Q: A histidine flanked by two aspartates sits on a loop at this site. What is the target, and what is the binder?

A: The target is a DUF5615 domain-containing protein from the Bacteroidota/Chlorobiota group, possibly just one domain of it, and its partner is a 66-residue minibinder. Every structure and outcome here is computed, and none has experimental backing.

Q: Then we begin from these sequences.

Target: MTVLLDHDVPHSLRSEFPEGCEVVTAGYQGWADLDDAELLSKAEEEFETFVTLDTSLVHQQNVAPHNLGVVVIDVHPIVPDALKRHMGKVNSALSLAAEEKKTVVVSEDGISLLPS

Starting binder: SEEELIEDFVDILMEFSPEELGEQYWLASLQFLENNGLEPSPENYRLATRIGKKARKEYYKLLRAQ

Backbone model:
């Protein structure tokens, strides 16, 4: 599975993804200055999944990709050690998002698949 | 104003290289909250994420204009 991390996702989370995942950051791809629509369009072309901390994407889905699974991590604090504690839920959300090609939100209480 | 918040965040980012931001972005978010007298609540972390995304876009735009 190919996974693109938004620039706001700490790089140290890469080690918490399953061994079968190819995890790449937006900064490494040279996409750090793209707007949301451009980034999602590029991610849809080259990746199976996209992971972000930006909850505003839940409300701005007028550009929702058809062939990209999106995981929005909405847990806090947004520091590496705290985020790592939720990676079980994130990895479950990743599998679901990839299978459905839809957005899954990870919260303190669990994961939620958003209708398209 | 949101524009002032973005400018404050960009100023913080300018102290980091692109490589440093890849691992240390969360430190910039914490500094942003502290500089603006904002409690580190879930809502203020979400604000920092929204403002920070716009600030990163401007940061890279400034670097490429070099």
């Amino acid at each position: 599975m190919t996974v693109l991390l938004d620039h706001d996702v700490p790089h140290s989370l890469r080690s918490e993804f399953p061994e079968g995942c190819e995890v790449v950051t937006a900064g490494y791809q040279g996409w750090a200055d793209l707007d949301d629509a451009e980034l999602l369009s590029k991610a849809e072309e080259e990746f199976e999944t996209f992971v972000t901390l930006d909850t505003s994407l839940v409300h701005q889905q007028n550009v929702a990709p058809h062939n990209l699974g999106v995981v929005v991590i909405d847990v806090h604090p947004i520091v590496p050690d705290a985020l790592k504690r939720h990676m079980g839920k994130v990895n479950s959300a990743l599998s679901l998002a990839a299978e459905e090609k839809k957005t899954v939100v990870v919260s303190e209480d669990g994961i939620s698949l958003l209708p398209s | 104003s949101e524009e002032e918040l973005i400018e404050d965040f960009v100023d913080i980012l300018m102290e980091f290289s692109p490589e440093e931001l890849g691992e240390q972005y969360w430190l910039a978010s914490l500094q942003f909250l502290e500089n603006n007298g904002l409690e580190p609540s879930p809502e203020n972390y979400r604000l920092a994420t929204r403002i920070g995304k716009k600030a990163r876009k401007e940061y890279y735009k400034l670097l490429r204009a070099q």

Each mutant is compared with the reference, the best binder so far. On binder helix 2, Glu23 hydrogen-bonds to target Ser12. Is E23S tighter, looser or the same?

A: The same, as predicted. Serine only grazes target His11, so the lost hydrogen bonds seem dispensable.

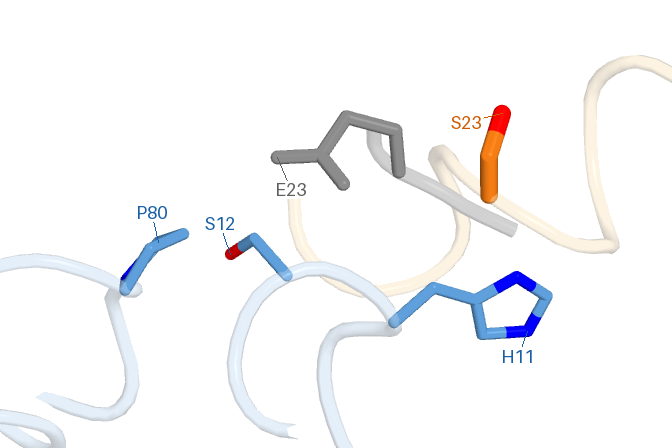
E23S near target His11 and Ser12, with the old side chain gray, the new one orange and target residues blue. Here and below, any dashes link polar atoms that lie close in one sampled model; the text follows the consensus of the predictions, so the two can differ.

Q: Ser29, on the same helix, brushes target Ile78. Does S29G leave binding better or worse?

A: Neither; modelled binding is about equal. Glycine makes no lasting contact, but serine probably contributed little.

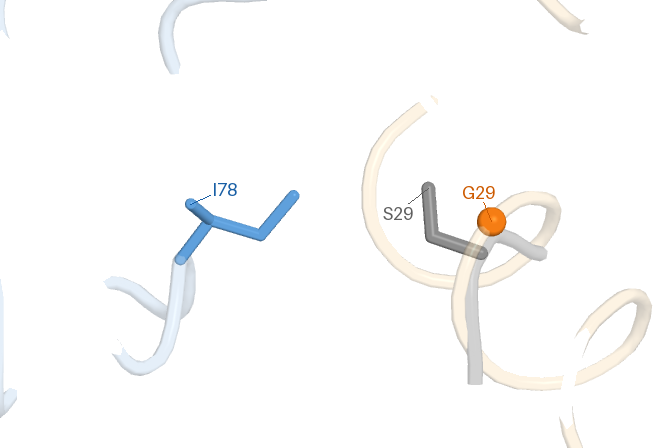
S29G beside target Ile78.

Q: On binder helix 3, Thr49 rests against target Leu53 and Asp54. Should T49I go into affinity maturation?

A: Yes, it is predicted to boost binding, and it joins the reference. Isoleucine keeps both contacts and reaches target Ile78. A larger, nonpolar side chain likely suits the space between that residue and Leu53.

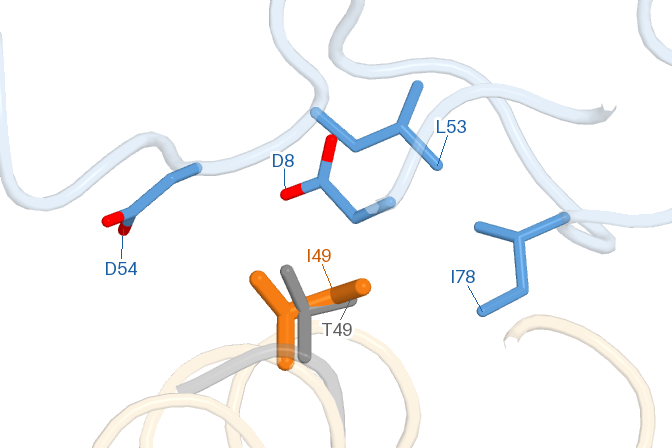
T49I among target Leu53, Asp54 and Ile78.

Q: The binder's Trp26 covers target Pro10, Val79 and Pro80. Should I prioritize W26H?

A: No particular reason; computed binding is unchanged. Histidine trades Pro10 for target Ile78, while binder Leu30 leaves Val79. A smaller ring apparently serves this nonpolar patch too.

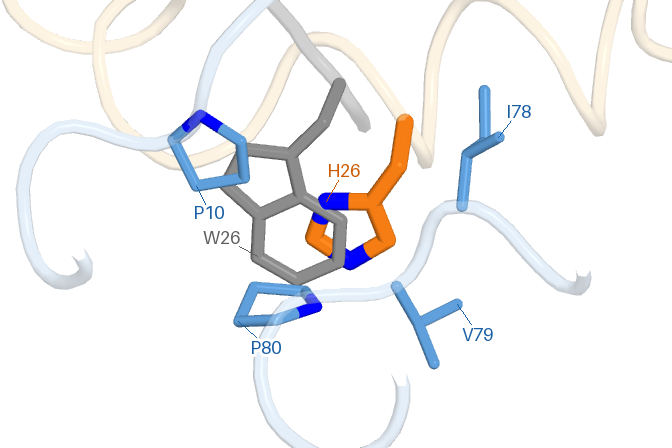
W26H with target Pro10, Ile78, Val79 and Pro80.

Q: Leu30 lies against target Val79. If the binder carried L30V, would binding get stronger?

A: No, it is expected to stay about the same. The shorter valine hardly reaches Val79, suggesting that this contact is minor.

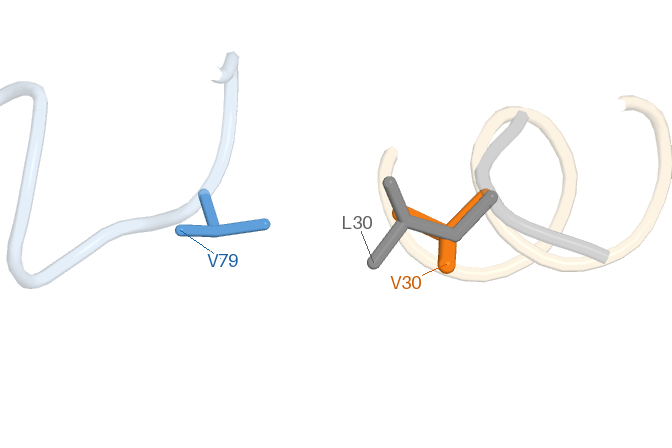
L30V next to target Val79.

Q: Tyr45, on binder helix 3, lies along target His76, Pro77 and Ile78. What is the verdict on Y45K?

A: Looser, by prediction. Lysine touches target Leu53 and hydrogen-bonds to the backbone of Ile73 and Val75, but loses Pro77. Binder Arg46 also loses its salt bridge to target Asp74. The broad ring probably fits this loop better than a flexible chain.

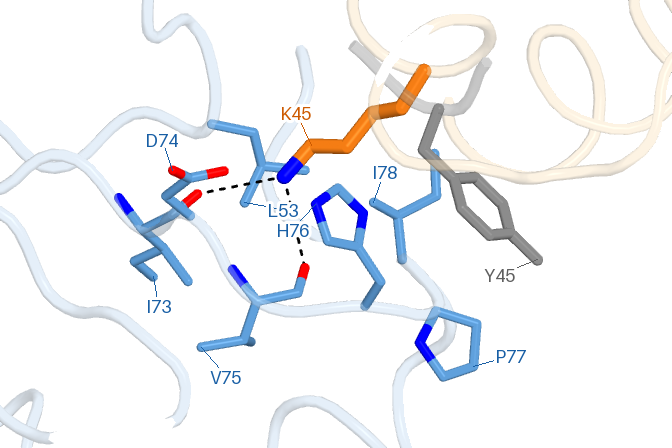
Y45K with target Ile73, Val75, His76, Pro77 and Ile78.

Q: The binder's Lys53 forms salt bridges with target Asp36 and Asp54. Is K53I better or worse?

A: Neither; predicted binding holds about level. Isoleucine still touches Asp54, and binder Arg46 gains target Thr55. The salt bridges may barely repay the cost of taking their charges out of water.

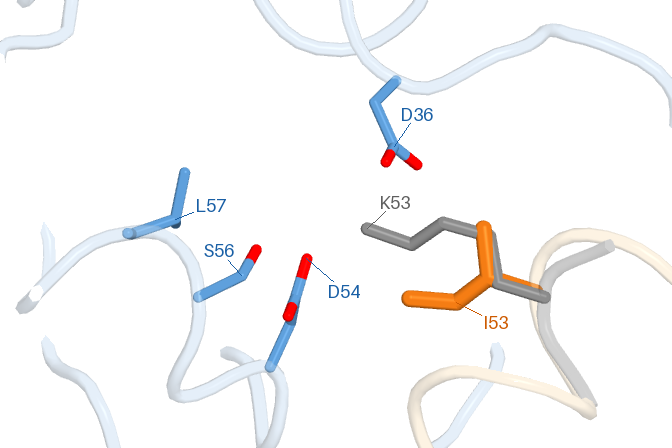
K53I near target Asp36 and Asp54.

Q: Back to binder Leu30, against target Val79. Does L30P belong in affinity maturation?

A: It is optional; modelled binding seems unaffected. Proline keeps Val79, though helix 2 shifts its contacts: binder Tyr25 moves from target Asp8 to Pro10 and Pro80. Proline often strains helices, but the new contacts may compensate.

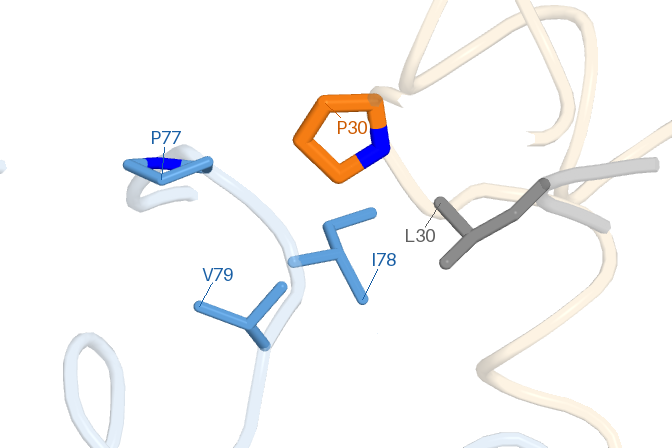
L30P near target Ile78 and Val79, with the old binder laid onto the new pose.

Q: Arg56, on binder helix 3, hydrogen-bonds to target His7 and the backbone of Ala32. Should I prioritize R56N?

A: Yes; predicted binding rises sharply, and the reference now carries T49I and R56N. Asparagine touches His7 without hydrogen-bonding to it and keeps the Ala32 bond. Binder Tyr25 and Lys53 now reach His7 too, so the shorter side chain may let its neighbors close around the histidine.

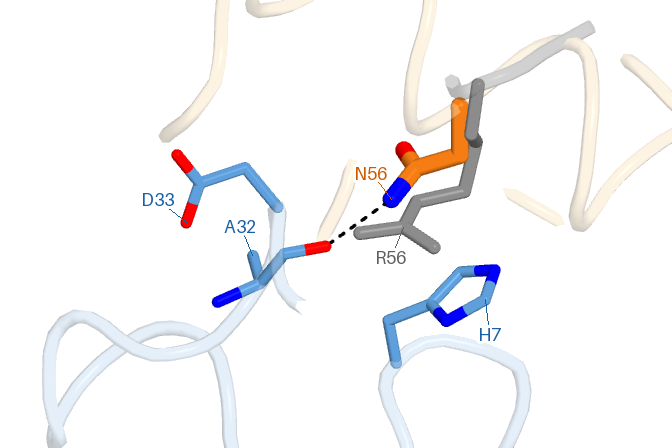
R56N with target His7, Ala32 and Asp33.

Q: The binder's Arg46 pairs with target Asp74 and leans on His76. Would R46K strengthen binding?

A: No, it is predicted to weaken it. Lysine keeps both interactions, although binder Asn56 slips off target His7. The local contacts don't explain the loss; perhaps arginine's flat, branched tip fits better.

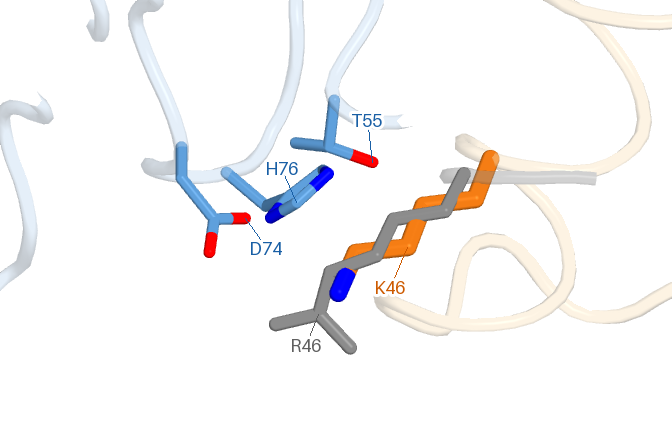
R46K beside target Asp74 and His76.

Q: Binder Ile49 now nestles among target Asp8, Leu53, Asp54 and Ile78. Is I49N tighter, looser or the same?

A: Looser, in the model. Asparagine hydrogen-bonds to Asp54 but gives up the other three, and binder Arg46 loses both its partners. One polar bond apparently cannot replace the nonpolar packing.

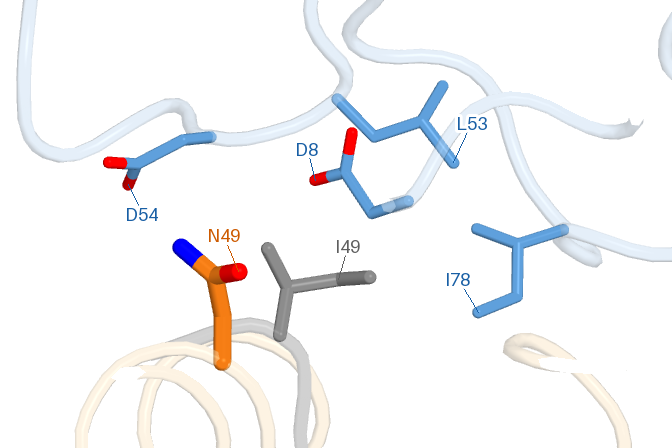
I49N among target Asp8, Leu53, Asp54 and Ile78.

Q: On binder helix 2, Tyr25 sits against target His7 and Asp8. Is Y25L better or worse?

A: Worse, as computed. Leucine touches only His7, and binder Lys53 and Asn56 both lose that histidine. The aromatic ring may help organize the whole cluster.

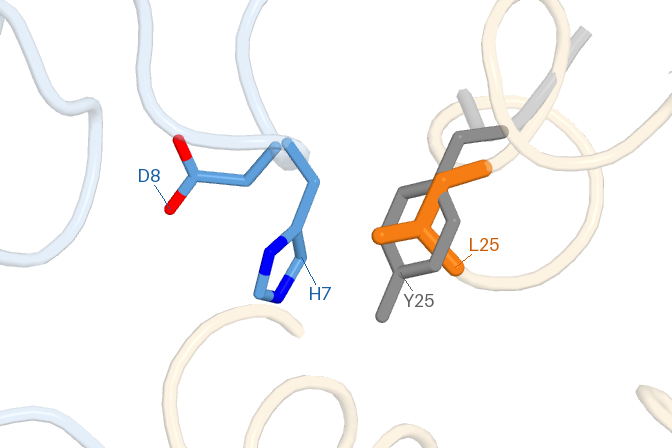
Y25L with target His7 and Asp8.

Q: Should R46I go into affinity maturation, replacing the binder arginine that meets target Asp74 and His76?

A: No; it is predicted to undermine binding badly. Isoleucine merely skims target Thr55, and binder Ile49 loses target Leu53 and Ile78. With neither charge nor reach, it probably leaves this stretch of helix unanchored.

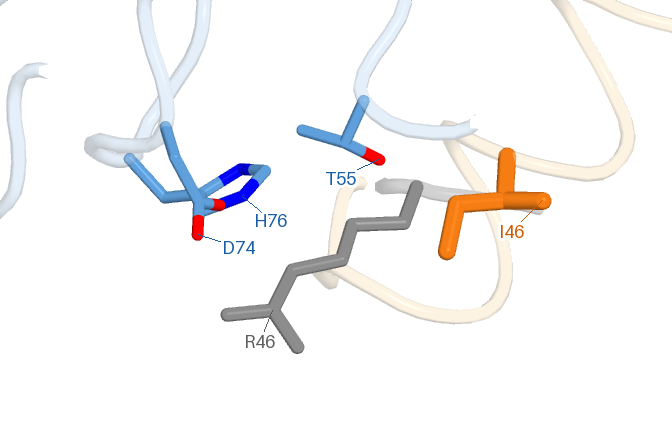
R46I near target Thr55, Asp74 and His76.

Q: Gly22, on binder helix 2, only just meets target His11. Should I prioritize G22M?

A: Yes; computed binding climbs steeply, and G22M joins T49I and R56N in the reference. Methionine lies against target Gly27 and Tyr28, and binder Glu23 now hydrogen-bonds to Tyr28. The long nonpolar side chain likely extends the interface onto a target helix that glycine could not reach.

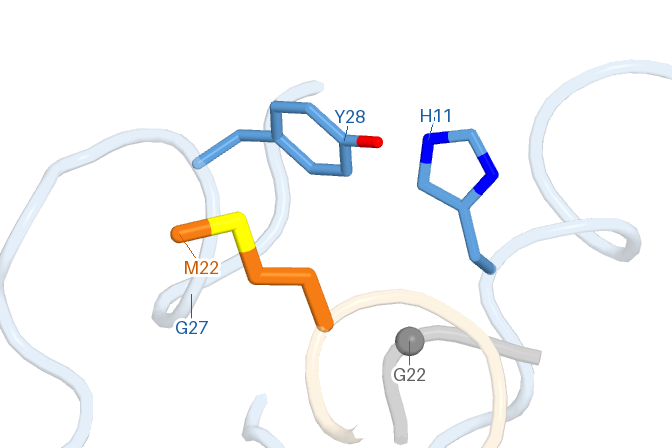
G22M with target His11, Gly27 and Tyr28.

Q: If the binder carried Y25R, in place of the ring against target His7 and Asp8, would binding get stronger?

A: No, the prediction is weaker binding. Arginine touches His7 but forms no salt bridge with Asp8, and binder Lys53 and Asn56 again lose His7. Together with leucine, this suggests that the ring's shape matters.

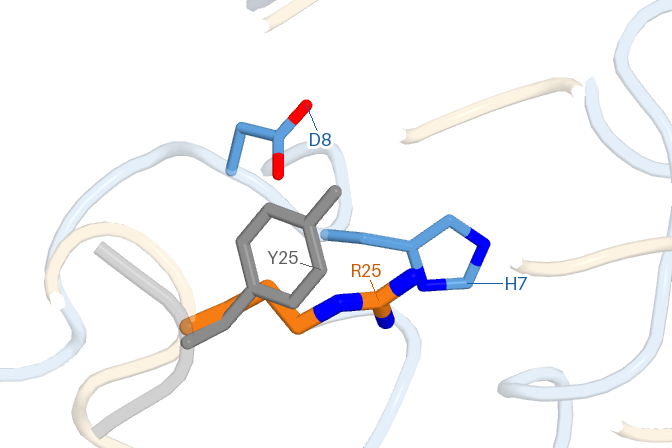
Y25R beside target His7 and Asp8.

Q: Tyr60, on binder helix 3, rests on target Ala32 and Asp33. What is the verdict on Y60I?

A: Predicted looser. Isoleucine keeps both contacts, while binder Tyr25 loses target Asp8. The cause is unclear, though a ring may cover this loop more fully.

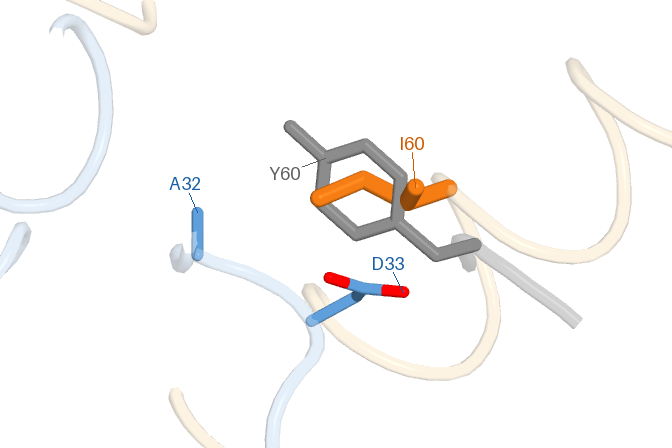
Y60I with target Ala32 and Asp33.

Q: Binder Arg46 still holds target Asp74 and His76. Is R46E better or worse?

A: Far worse, in the model. Glutamate loses both interactions and puts a negative charge near Asp74, which probably repels it. Positive charge seems necessary here, though lysine suggests it is not sufficient.

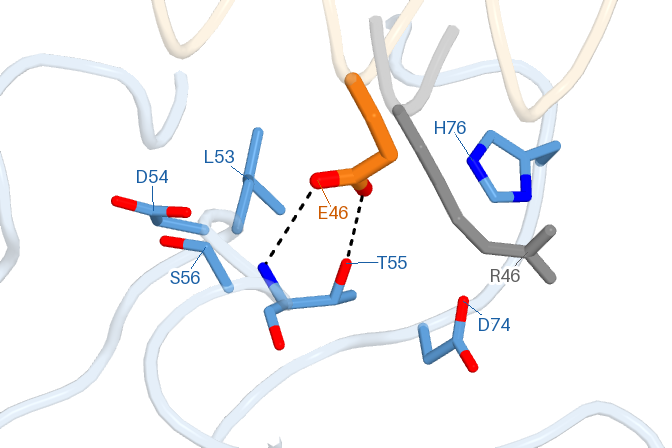
R46E near target Asp54, Asp74 and His76.

Q: Should I49M go into affinity maturation, replacing the binder isoleucine among target Asp8, Leu53, Asp54 and Ile78?

A: No; expected binding drops heavily. Methionine keeps all but Asp54, and binder Glu23 loses target Tyr28 as the contacts of helix 2 shift. That hardly explains so large a fall, but the spot may need isoleucine's compact, branched shape as well as its nonpolar character.

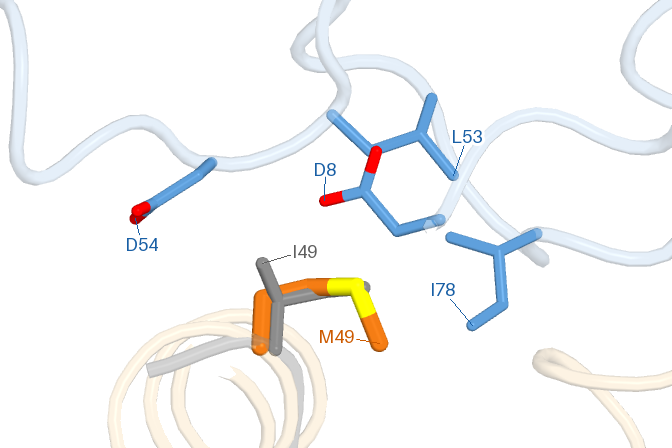
I49M among target Asp8, Leu53, Asp54 and Ile78.

Q: Which design comes out best overall?

A: The one carrying G22M, T49I and R56N. Its modelled interface is confident, and it is predicted to bind far better than the start.

Final binder: SEEELIEDFVDILMEFSPEELMEQYWLASLQFLENNGLEPSPENYRLAIRIGKKANKEYYKLLRAQ

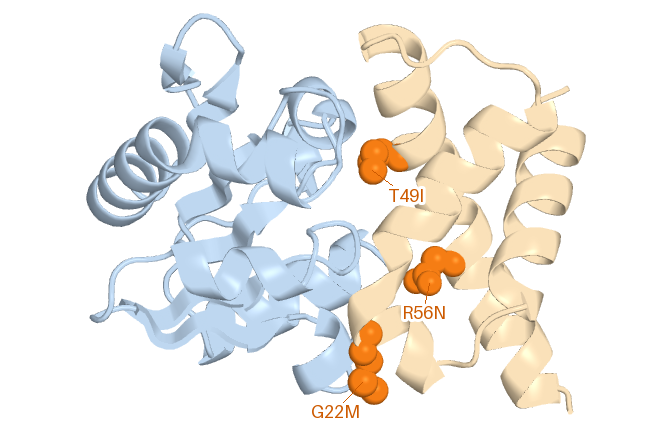
The final complex, with the target pale blue, the binder pale orange and the mutated side chains as orange spheres.

Q: What does this target want from a binder?

A: On binder helix 3, the predictions favor isoleucine at 49 against target Leu53 and Ile78, arginine at 46 against Asp74, and a short, polar asparagine at 56 beside His7. On helix 2, they favor methionine at 22, reaching target Gly27 and Tyr28. They also favor keeping the binder's tyrosines: Tyr25 at target His7 and Asp8, Tyr45 along the His76 to Ile78 loop, and Tyr60 over Ala32 and Asp33.

Binder positions 23, 26, 29, 30 and 53 tolerate the substitutions tried. The predictions argue against swapping those tyrosines for nonaromatic side chains, putting a polar or long, flexible residue at 49, and above all removing or reversing the positive charge at 46.